A lone tryptophan, the only one in the target sequence, sat on a helix in a largely helical site that mixed nonpolar side chains with charged ones. The target was a eukaryotic serine/threonine-protein phosphatase, and the binder was a nanobody. All structures and shifts in binding described here were computed, and none was checked by experiment.

Target sequence: MVDGELNVDSLITPLLEVQGCRPGKIVQMTEAEVRGLCIKSCEIFLSQPILLELEAPLKICGDIHGQYTDLLRLFEYGGFPREANYLFLGDYVDRGKQSLETICLLLAYKIKYPENFFLLRGNHECASINCIYGFYDKCKRRFNIKLWKTFTDCFNCLPIAAIVDEKIFCCHGGLSPDL

Starting nanobody: QVQLVESGGGLVQAGGSLRLSCAASGRSFRILRMGWYRQAPGKQRELVAAIDKDGDTIYGDFVKGRFTISRGNAKNTVYLQMNSLSVEDTAVYYCAALVIDDDVDDDDVDLGEAYWGQGTQVTVSS

Here is the predicted structure of the unmutated complex.
């Protein structure tokens, strides 16, 4: 599926339909759709600064680690994009059962709301870590190794830090009000 | 409990070769993937090579064909053949494995644990 033909709503809708279902329910996505998410979001990441300058109000969220049910509950409580602006501090994949659904929803929201939805790079958004903590295996089993390499290329494009209201420095591992 | 033991490190001249080995031991476990990482002083730990249970391999970009990971005839053993070594390859090399309990389905990889060896020093002199 060509990038210009990727309809992120056609991915977001089924990703959200498992809300309230048993944890671990697989959302059907094609390899072409997932590849399209990686390619399109990478273009957006490269068009934006590696150090983000953001303003409140902004909901700041820590590790997700493939806990897709928890991600959905976070949006239920805090508001689905675009009801709130979000900054995620990294570690979206590995350990949890639904790393693929987790990262795909986050990338789809980044594509849909590029100025209201922000993702930083965590430790697990690199091949060296997610090769050993499960994401490689989930990609290989559901799709193939080539798609895992496509995710790696996408993760290399993630910004590493943000400054909120010119005062609060945010990076993976914590928040710092002083610079 | 799984224990990883590395061997084969040491001092070697630039252009030379070394072969690292790693053996995993313990009870009631299976290995999904096993490999090698390295860490030089002041740098982040980085992937060198890994091989999964199906024999598929991945390599760090800096390897550029110089290193080869393989499984040994002995169960739960991997080797790293390192050729054309340079000073930049000087680091502590760690064995790592993604392991699951024998009674866990291979499909349930989120129940796996990563285990690390103690590391073996590789020093490349000019």
């Amino acid at each position: 599926m060509v990038d210009g033909e990727l309809n992120v709503d056609s991915l977001i809708t089924p990703l959200l339909e498992v809300q309230g279902c048993r944890p671990g329910k697989i959302v059907q996505m094609t390899e072409a759709e997932v590849r399209g998410l990686c390619i399109k979001s990478c273009e957006i990441f490269l068009s934006q600064p590696i150090l983000l300058e953001l303003e409140a109000p902004l909901k700041i969220c820590g590790d997700i680690h493939g806990q897709y049910t928890d991600l959905l509950r976070l949006f239920e409580y805090g508001g689905f994009p675009r009801e709130a602006n979000y900054l995620f501090l990294g570690d979206y994949v590995d350990r949890g059962k639904q790393s693929l659904e987790t990262i795909c929803l986050l990338l789809a929201y980044k594509i849909k709301y590029p100025e209201n939805f922000f993702l930083l790079r965590g430790n697990h958004e690199c091949a060296s870590i997610n090769c050993i903590y499960g994401f490689y295996d989930k990609c290989k089993r559901r799709f193939n190794i080539k798609l895992w390499k496509t995710f790696t290329d996408c993760f290399n494009c993630l910004p590493i830090a943000a400054i909120v209201d010119e005062k609060i420095f945010c990076c993976h591992g914590g928040l710092s009000p002083d610079l | 409990q799984v224990q990883l033991v590395e061997s084969g490190g040491g001092l070697v001249q630039a252009g030379g070769s070394l072969r690292l080995s790693c053996a995993a031991s313990g009870r009631s476990f299976r290995i999904l993937r096993m490999g090698w990482y390295r860490q030089a002083p002041g740098k982040q730990r980085e992937l060198v090579a890994a091989i999964d249970k199906d024999g598929d391999t991945i390599y760090g970009d800096f390897v550029k064909g110089r290193f080869t990971i393989s499984r040994g005839n002995a169960k739960n053993t991997v080797y790293l053949q390192m050729n054309s070594l340079s000073v930049e390859d000087t680091a502590v090399y760690y064995c790592a494995a993604l392991v699951i309990d024998d009674d866990v389905d291979d499909d349930d990889v989120d129940l796996g644990e990563a285990y690390w060896g103690q590391g073996t020093q590789v020093t490349v002199s000019s």

Residues were numbered sequentially along each chain, not by an antibody scheme. In the starting model, the nanobody's framework met target Ser128, CDR1 reached Cys131, Tyr136 and Asp137, CDR2 faced Lys140 and Trp148, and CDR3 lay against Ile132 and Arg141. Each candidate was made from, and compared with, the best design so far, called the reference.

The first candidate carried p.Gly112Ala, and predicted affinity increased. Neither glycine nor alanine at this CDR3 position made steady contact with the target. Elsewhere, binder Trp116 settled against target Ile132, while binder Asp110 and Ala114 lost their contacts with target Lys97 and Tyr133, respectively. Alanine restricts the backbone more than glycine does, so the benefit may have come indirectly through the shape of the loop. This candidate became the reference.

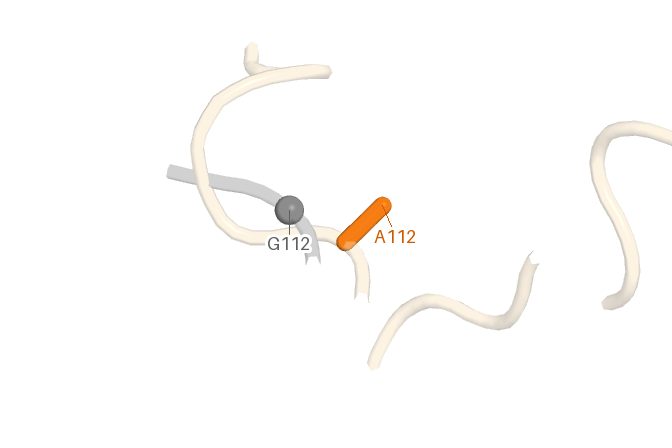
The p.Gly112Ala edit, with the old residue in gray and the new in orange; target residues, blue in close-ups, were too distant to be drawn. The close-ups each come from a single predicted structure, whose polar contacts are dashed; the discussion ignores those that don't recur across predictions.

Made together, p.Arg33Met and p.Ala96Phe gave a better predicted binder. In CDR1, Arg33 had formed a salt bridge with target Asp137 and a hydrogen bond to the backbone of Cys131; methionine gave up both but still rested on Tyr136. In CDR3, Ala96 had no steady contact in the reference, whereas phenylalanine reached target Ile132. Added nonpolar contact plausibly outweighed the lost polar bonds, although neither edit could be credited alone. Both were carried forward.

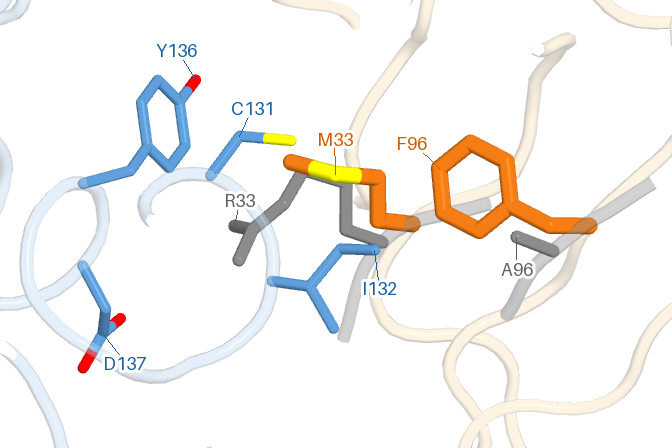
The p.Arg33Met and p.Ala96Phe edits beside target Cys131, Ile132, Tyr136 and Asp137.

With p.Asp52Pro, the predicted effect was strongly negative. This CDR2 aspartate had made a hydrogen bond to target Tyr136 and a salt bridge with Lys140. Proline's side chain can do neither, and it may also have distorted the loop. The candidate could not be placed reliably on the target, so its contacts were unknown, and the reference stood.

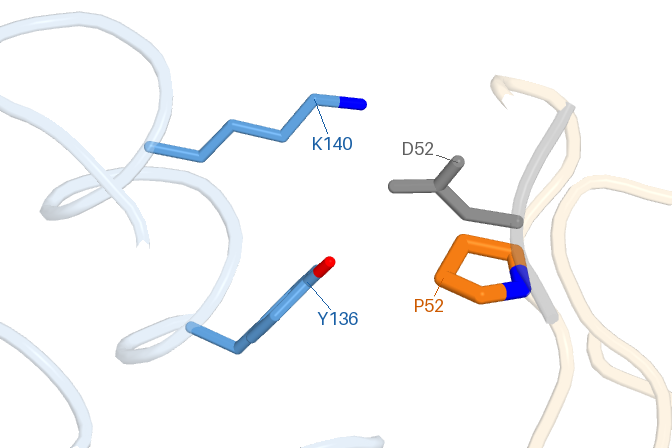
The p.Asp52Pro edit with target Tyr136 and Lys140.

The edit p.Phe96Glu decreased predicted affinity sharply. Glutamate still touched target Ile132, and binder Asp107 even gained a salt bridge with target Arg141. The likely difficulty was the kind of contact: a carboxylate pressed against a hydrocarbon side chain sheds water without gaining a polar partner. Phenylalanine was retained.

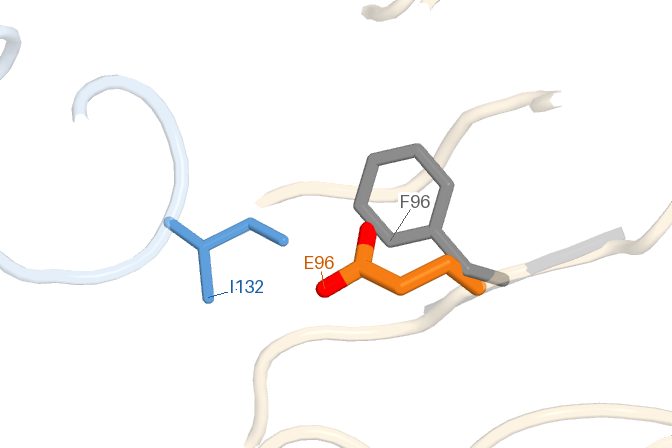
The p.Phe96Glu edit next to target Ile132.

Further along CDR3, p.Val109Asn left predicted affinity about the same. Valine had lain against target Asp137; asparagine kept that contact and added a backbone hydrogen bond to the same residue. A new hydrogen bond often merely replaces one with water, which may explain why it brought no clear gain. The edit was not kept.

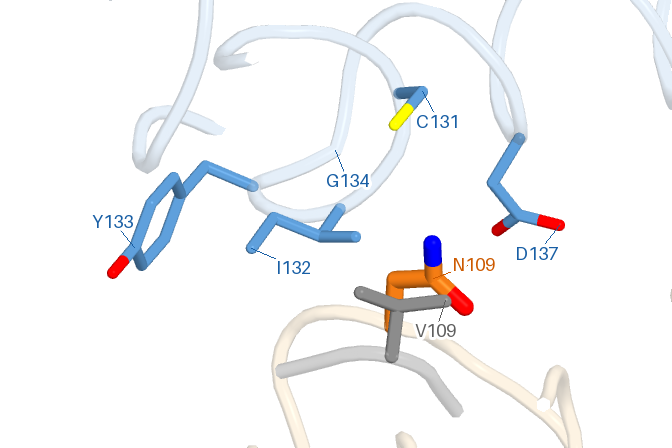
The p.Val109Asn edit among target Cys131, Ile132, Tyr133, Gly134 and Asp137.

At the same position, p.Val109Thr had an essentially neutral predicted effect. Threonine touched target Gly134 as well as Asp137, and it hydrogen-bonded to Asp137 through both backbone and side chain. Because threonine is close to valine in shape, the comparison suggested that extra polar bonding was worth little here. The reference was unchanged.

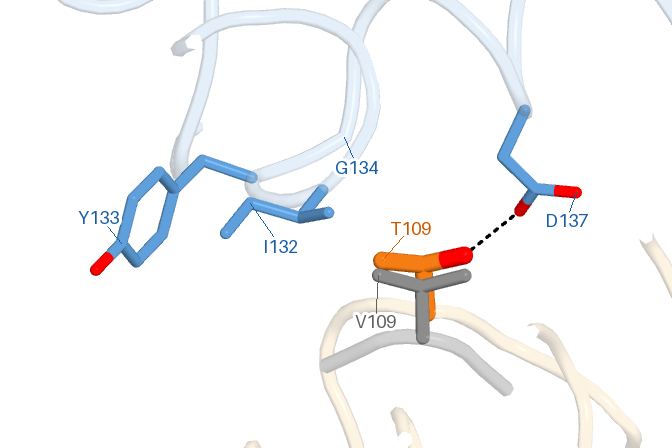
The p.Val109Thr edit with target Ile132, Tyr133, Gly134 and Asp137.

The candidate bearing p.Asp52Tyr was a far poorer predicted binder. No trustworthy model of its complex emerged, leaving only the old contacts to reason from. Tyrosine is much larger than the aspartate that had bonded to target Tyr136, and, like proline, it has no charge to offer Lys140. Asp52 stayed.

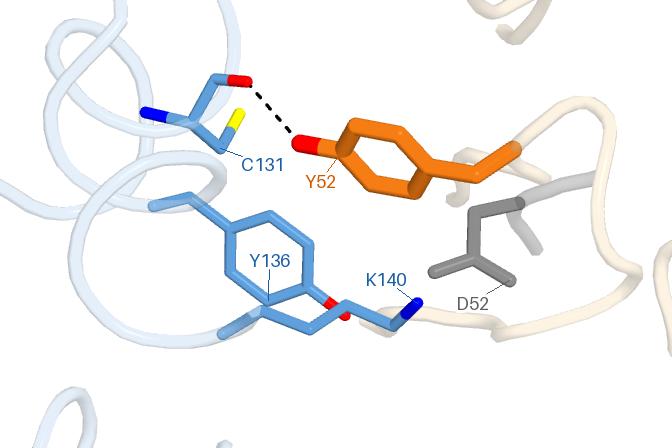
The p.Asp52Tyr edit with target Cys131, Tyr136 and Lys140.

Also in CDR2, p.Ile58Tyr caused a large decrease in predicted affinity. Isoleucine had nestled against target Cys131, Tyr136 and Trp148. Tyrosine kept Trp148 but exchanged the others for Ala127 and Lys149, while binder Met33 picked up contact with target Cys131. The ring was probably too bulky for the space that isoleucine had filled, and the edit was discarded.

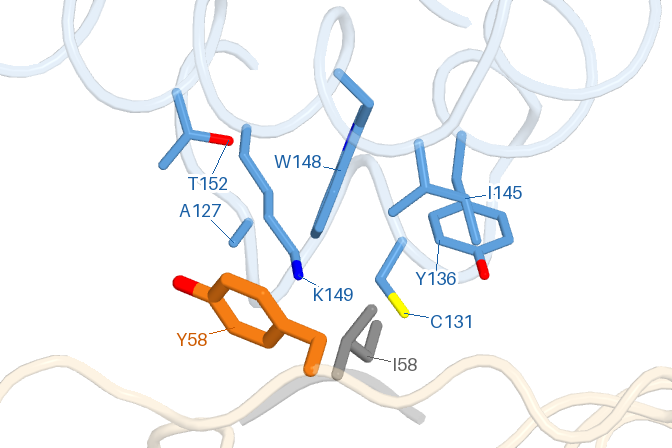
The p.Ile58Tyr edit amid target residues including Ala127, Cys131, Tyr136, Trp148 and Lys149.

After p.Ile58Val, predicted affinity was roughly unchanged. Valine, shorter by one carbon, still met target Tyr136 and Trp148 but no longer reached Cys131, which binder Met33 now touched. This patch appeared to tolerate a slightly smaller branched, nonpolar side chain much better than a large ring. With no gain, the reference kept isoleucine.

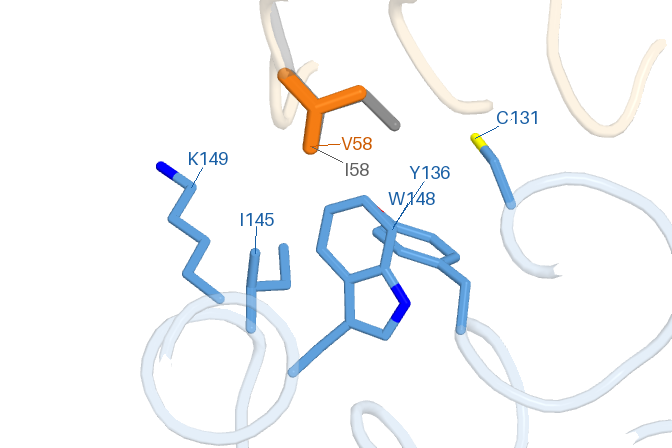
The p.Ile58Val edit with target Cys131, Tyr136, Ile145, Trp148 and Lys149.

For p.Val109Phe in CDR3, the predicted effect was positive. Where valine had met only target Asp137, phenylalanine extended across Ile132 and Tyr136 too, and formed a backbone hydrogen bond to Asp137. Asparagine and threonine had made such a bond without benefit, so the ring's reach onto nonpolar surface was the likelier source of the gain. This candidate became the reference.

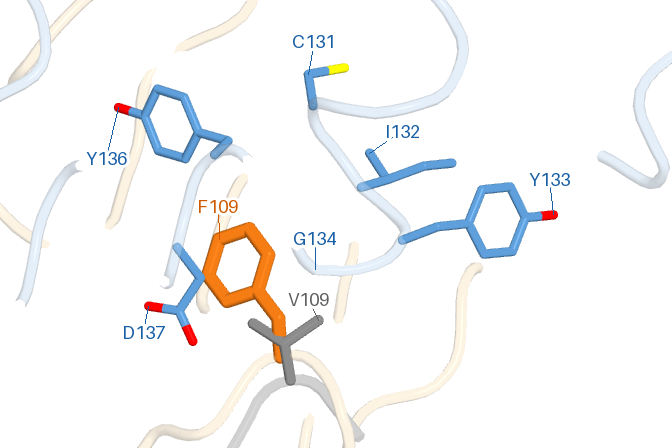
The p.Val109Phe edit with target residues including Ile132, Gly134, Tyr136 and Asp137.

The edit p.Phe109Ile produced a poorer predicted binder. Isoleucine touched only target Asp137, losing Ile132, Tyr136 and the backbone hydrogen bond. Nearby, binder Asp106 lost a salt bridge with target Arg141, although binder Asp108 also moved away from the like charge of target Asp137. Hydrophobicity alone seemed insufficient at this position without the ring's reach, and Phe109 remained.

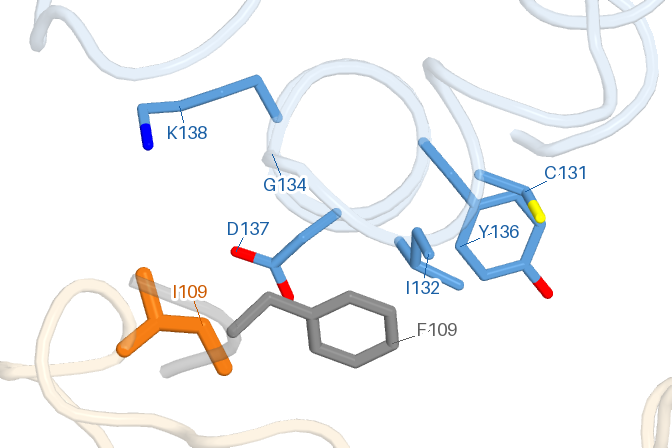
The p.Phe109Ile edit with target Cys131, Ile132, Gly134, Tyr136, Asp137 and Lys138.

When p.Asp52Lys was introduced, predicted affinity decreased steeply. The binding arrangement was too uncertain to interpret, but the edit put a positive charge where aspartate had paired with target Lys140 and bonded to Tyr136. Proline, tyrosine and lysine have little in common, so their similar outcomes pointed to the missing carboxylate. The reference was retained.

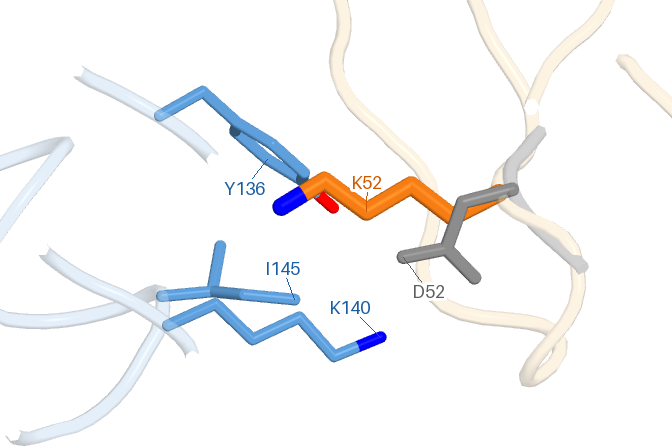
The p.Asp52Lys variant laid onto the earlier design's pose, with target Tyr136, Lys140 and Ile145.

The next candidate combined p.Ile58Lys with p.Asp107Trp and was a much poorer predicted binder. Lys58 preserved the contacts with target Cys131, Tyr136 and Trp148 and added a hydrogen bond to Tyr136. In CDR3, Asp107 had made a backbone hydrogen bond to target Arg141, whereas tryptophan only grazed Arg141 and Asp137. Binder Phe109 also shifted from target Tyr136 to Gly134. A charge in the nonpolar patch, a disturbed CDR3, or both could have been responsible. Neither edit was adopted.

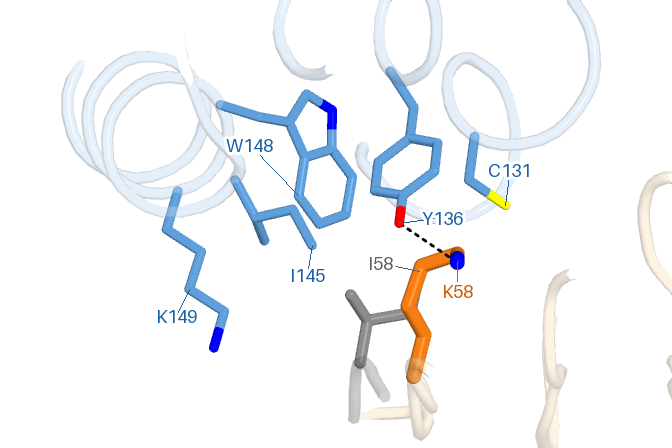
The p.Ile58Lys edit with target Cys131, Tyr136, Ile145, Trp148 and Lys149.

The predicted effect of p.Leu98Tyr was strongly negative. This CDR3 leucine had only brushed target Ile132, while tyrosine pressed against it and hydrogen-bonded to its backbone. However, binder Phe109 lost its own contact with that residue. Among other shifts, binder Asp107 traded its backbone hydrogen bond to target Arg141 for a salt bridge. Tyrosine may have gained its contacts by displacing a more valuable neighbor, so to speak competing with its own loop. Leu98 was kept.

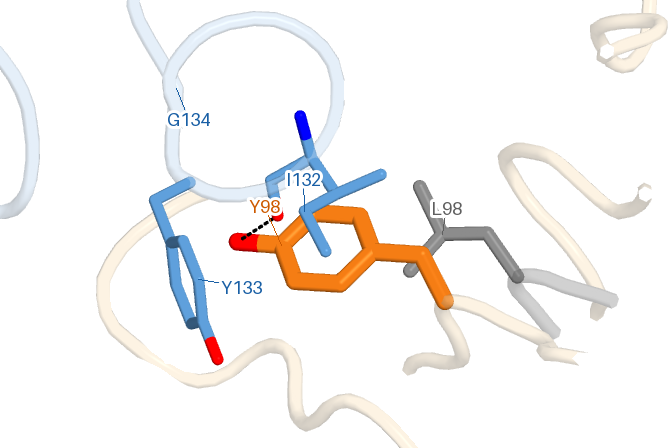
The p.Leu98Tyr edit beside target Ile132, Tyr133 and Gly134.

The edit p.Asp107Ser made no appreciable difference to predicted affinity. Serine maintained the backbone hydrogen bond to target Arg141, which suggested that the negative charge at this position was dispensable. The reference did not change.

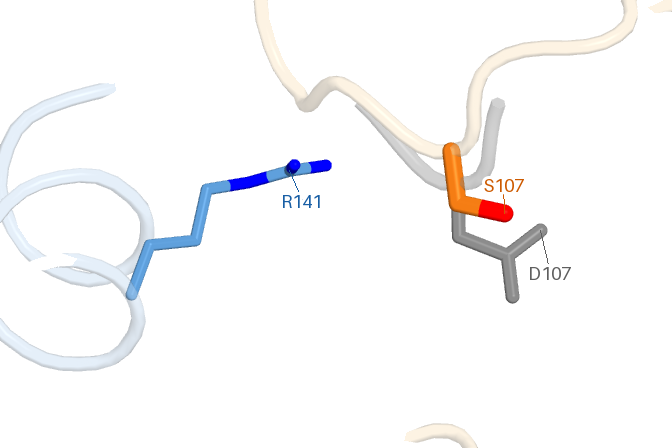
The p.Asp107Ser edit with target Arg141.

With p.Asp107Glu, the candidate was about as good a predicted binder as the reference. The backbone hydrogen bond to target Arg141 again persisted, as might be expected of an interaction that does not use the binder's side chain. The edit was not carried forward.

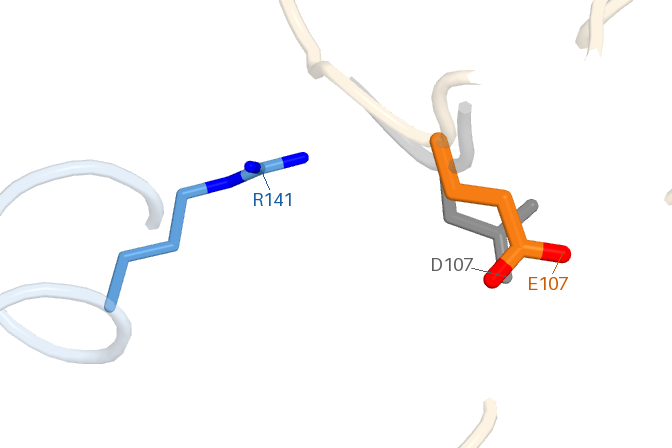
The p.Asp107Glu edit with target Arg141.

The best design overall therefore carried p.Arg33Met, p.Ala96Phe, p.Val109Phe and p.Gly112Ala. It was a far better predicted binder than the starting nanobody, and its interface was modelled with confidence.

Final nanobody: QVQLVESGGGLVQAGGSLRLSCAASGRSFRILMMGWYRQAPGKQRELVAAIDKDGDTIYGDFVKGRFTISRGNAKNTVYLQMNSLSVEDTAVYYCFALVIDDDVDDDDFDLAEAYWGQGTQVTVSS

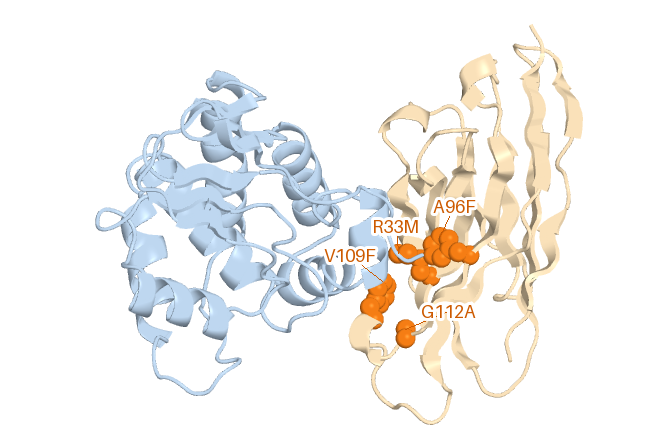
The whole final complex, with the target in pale blue, the binder in pale orange and the side chains that differ from the start as orange spheres.

Taken together, the predictions favored a binder that covered target Cys131, Ile132, Tyr136 and Trp148 with nonpolar side chains and met the neighboring basic residues with acidic ones. In the nanobody, this meant phenylalanine at 96 and 109, isoleucine or valine at 58, and aspartate at 52 to engage target Tyr136 and Lys140. Alanine was preferred to glycine at 112, while methionine at 33 was supported only as part of a pair. Binder Asp54, Asp56, Asp106 and Asp110 supplied further salt bridges, and framework Tyr37 and Leu47 held target Ser128, although none of these was varied. Position 107 accepted aspartate, serine or glutamate, and extra hydrogen bonds at 109 brought no gain by themselves. The predictions disfavored replacing Asp52, putting a carboxylate at 96, giving up the ring at 109, and placing tyrosine at 58 or 98; lysine at 58 and tryptophan at 107 were disfavored in combination.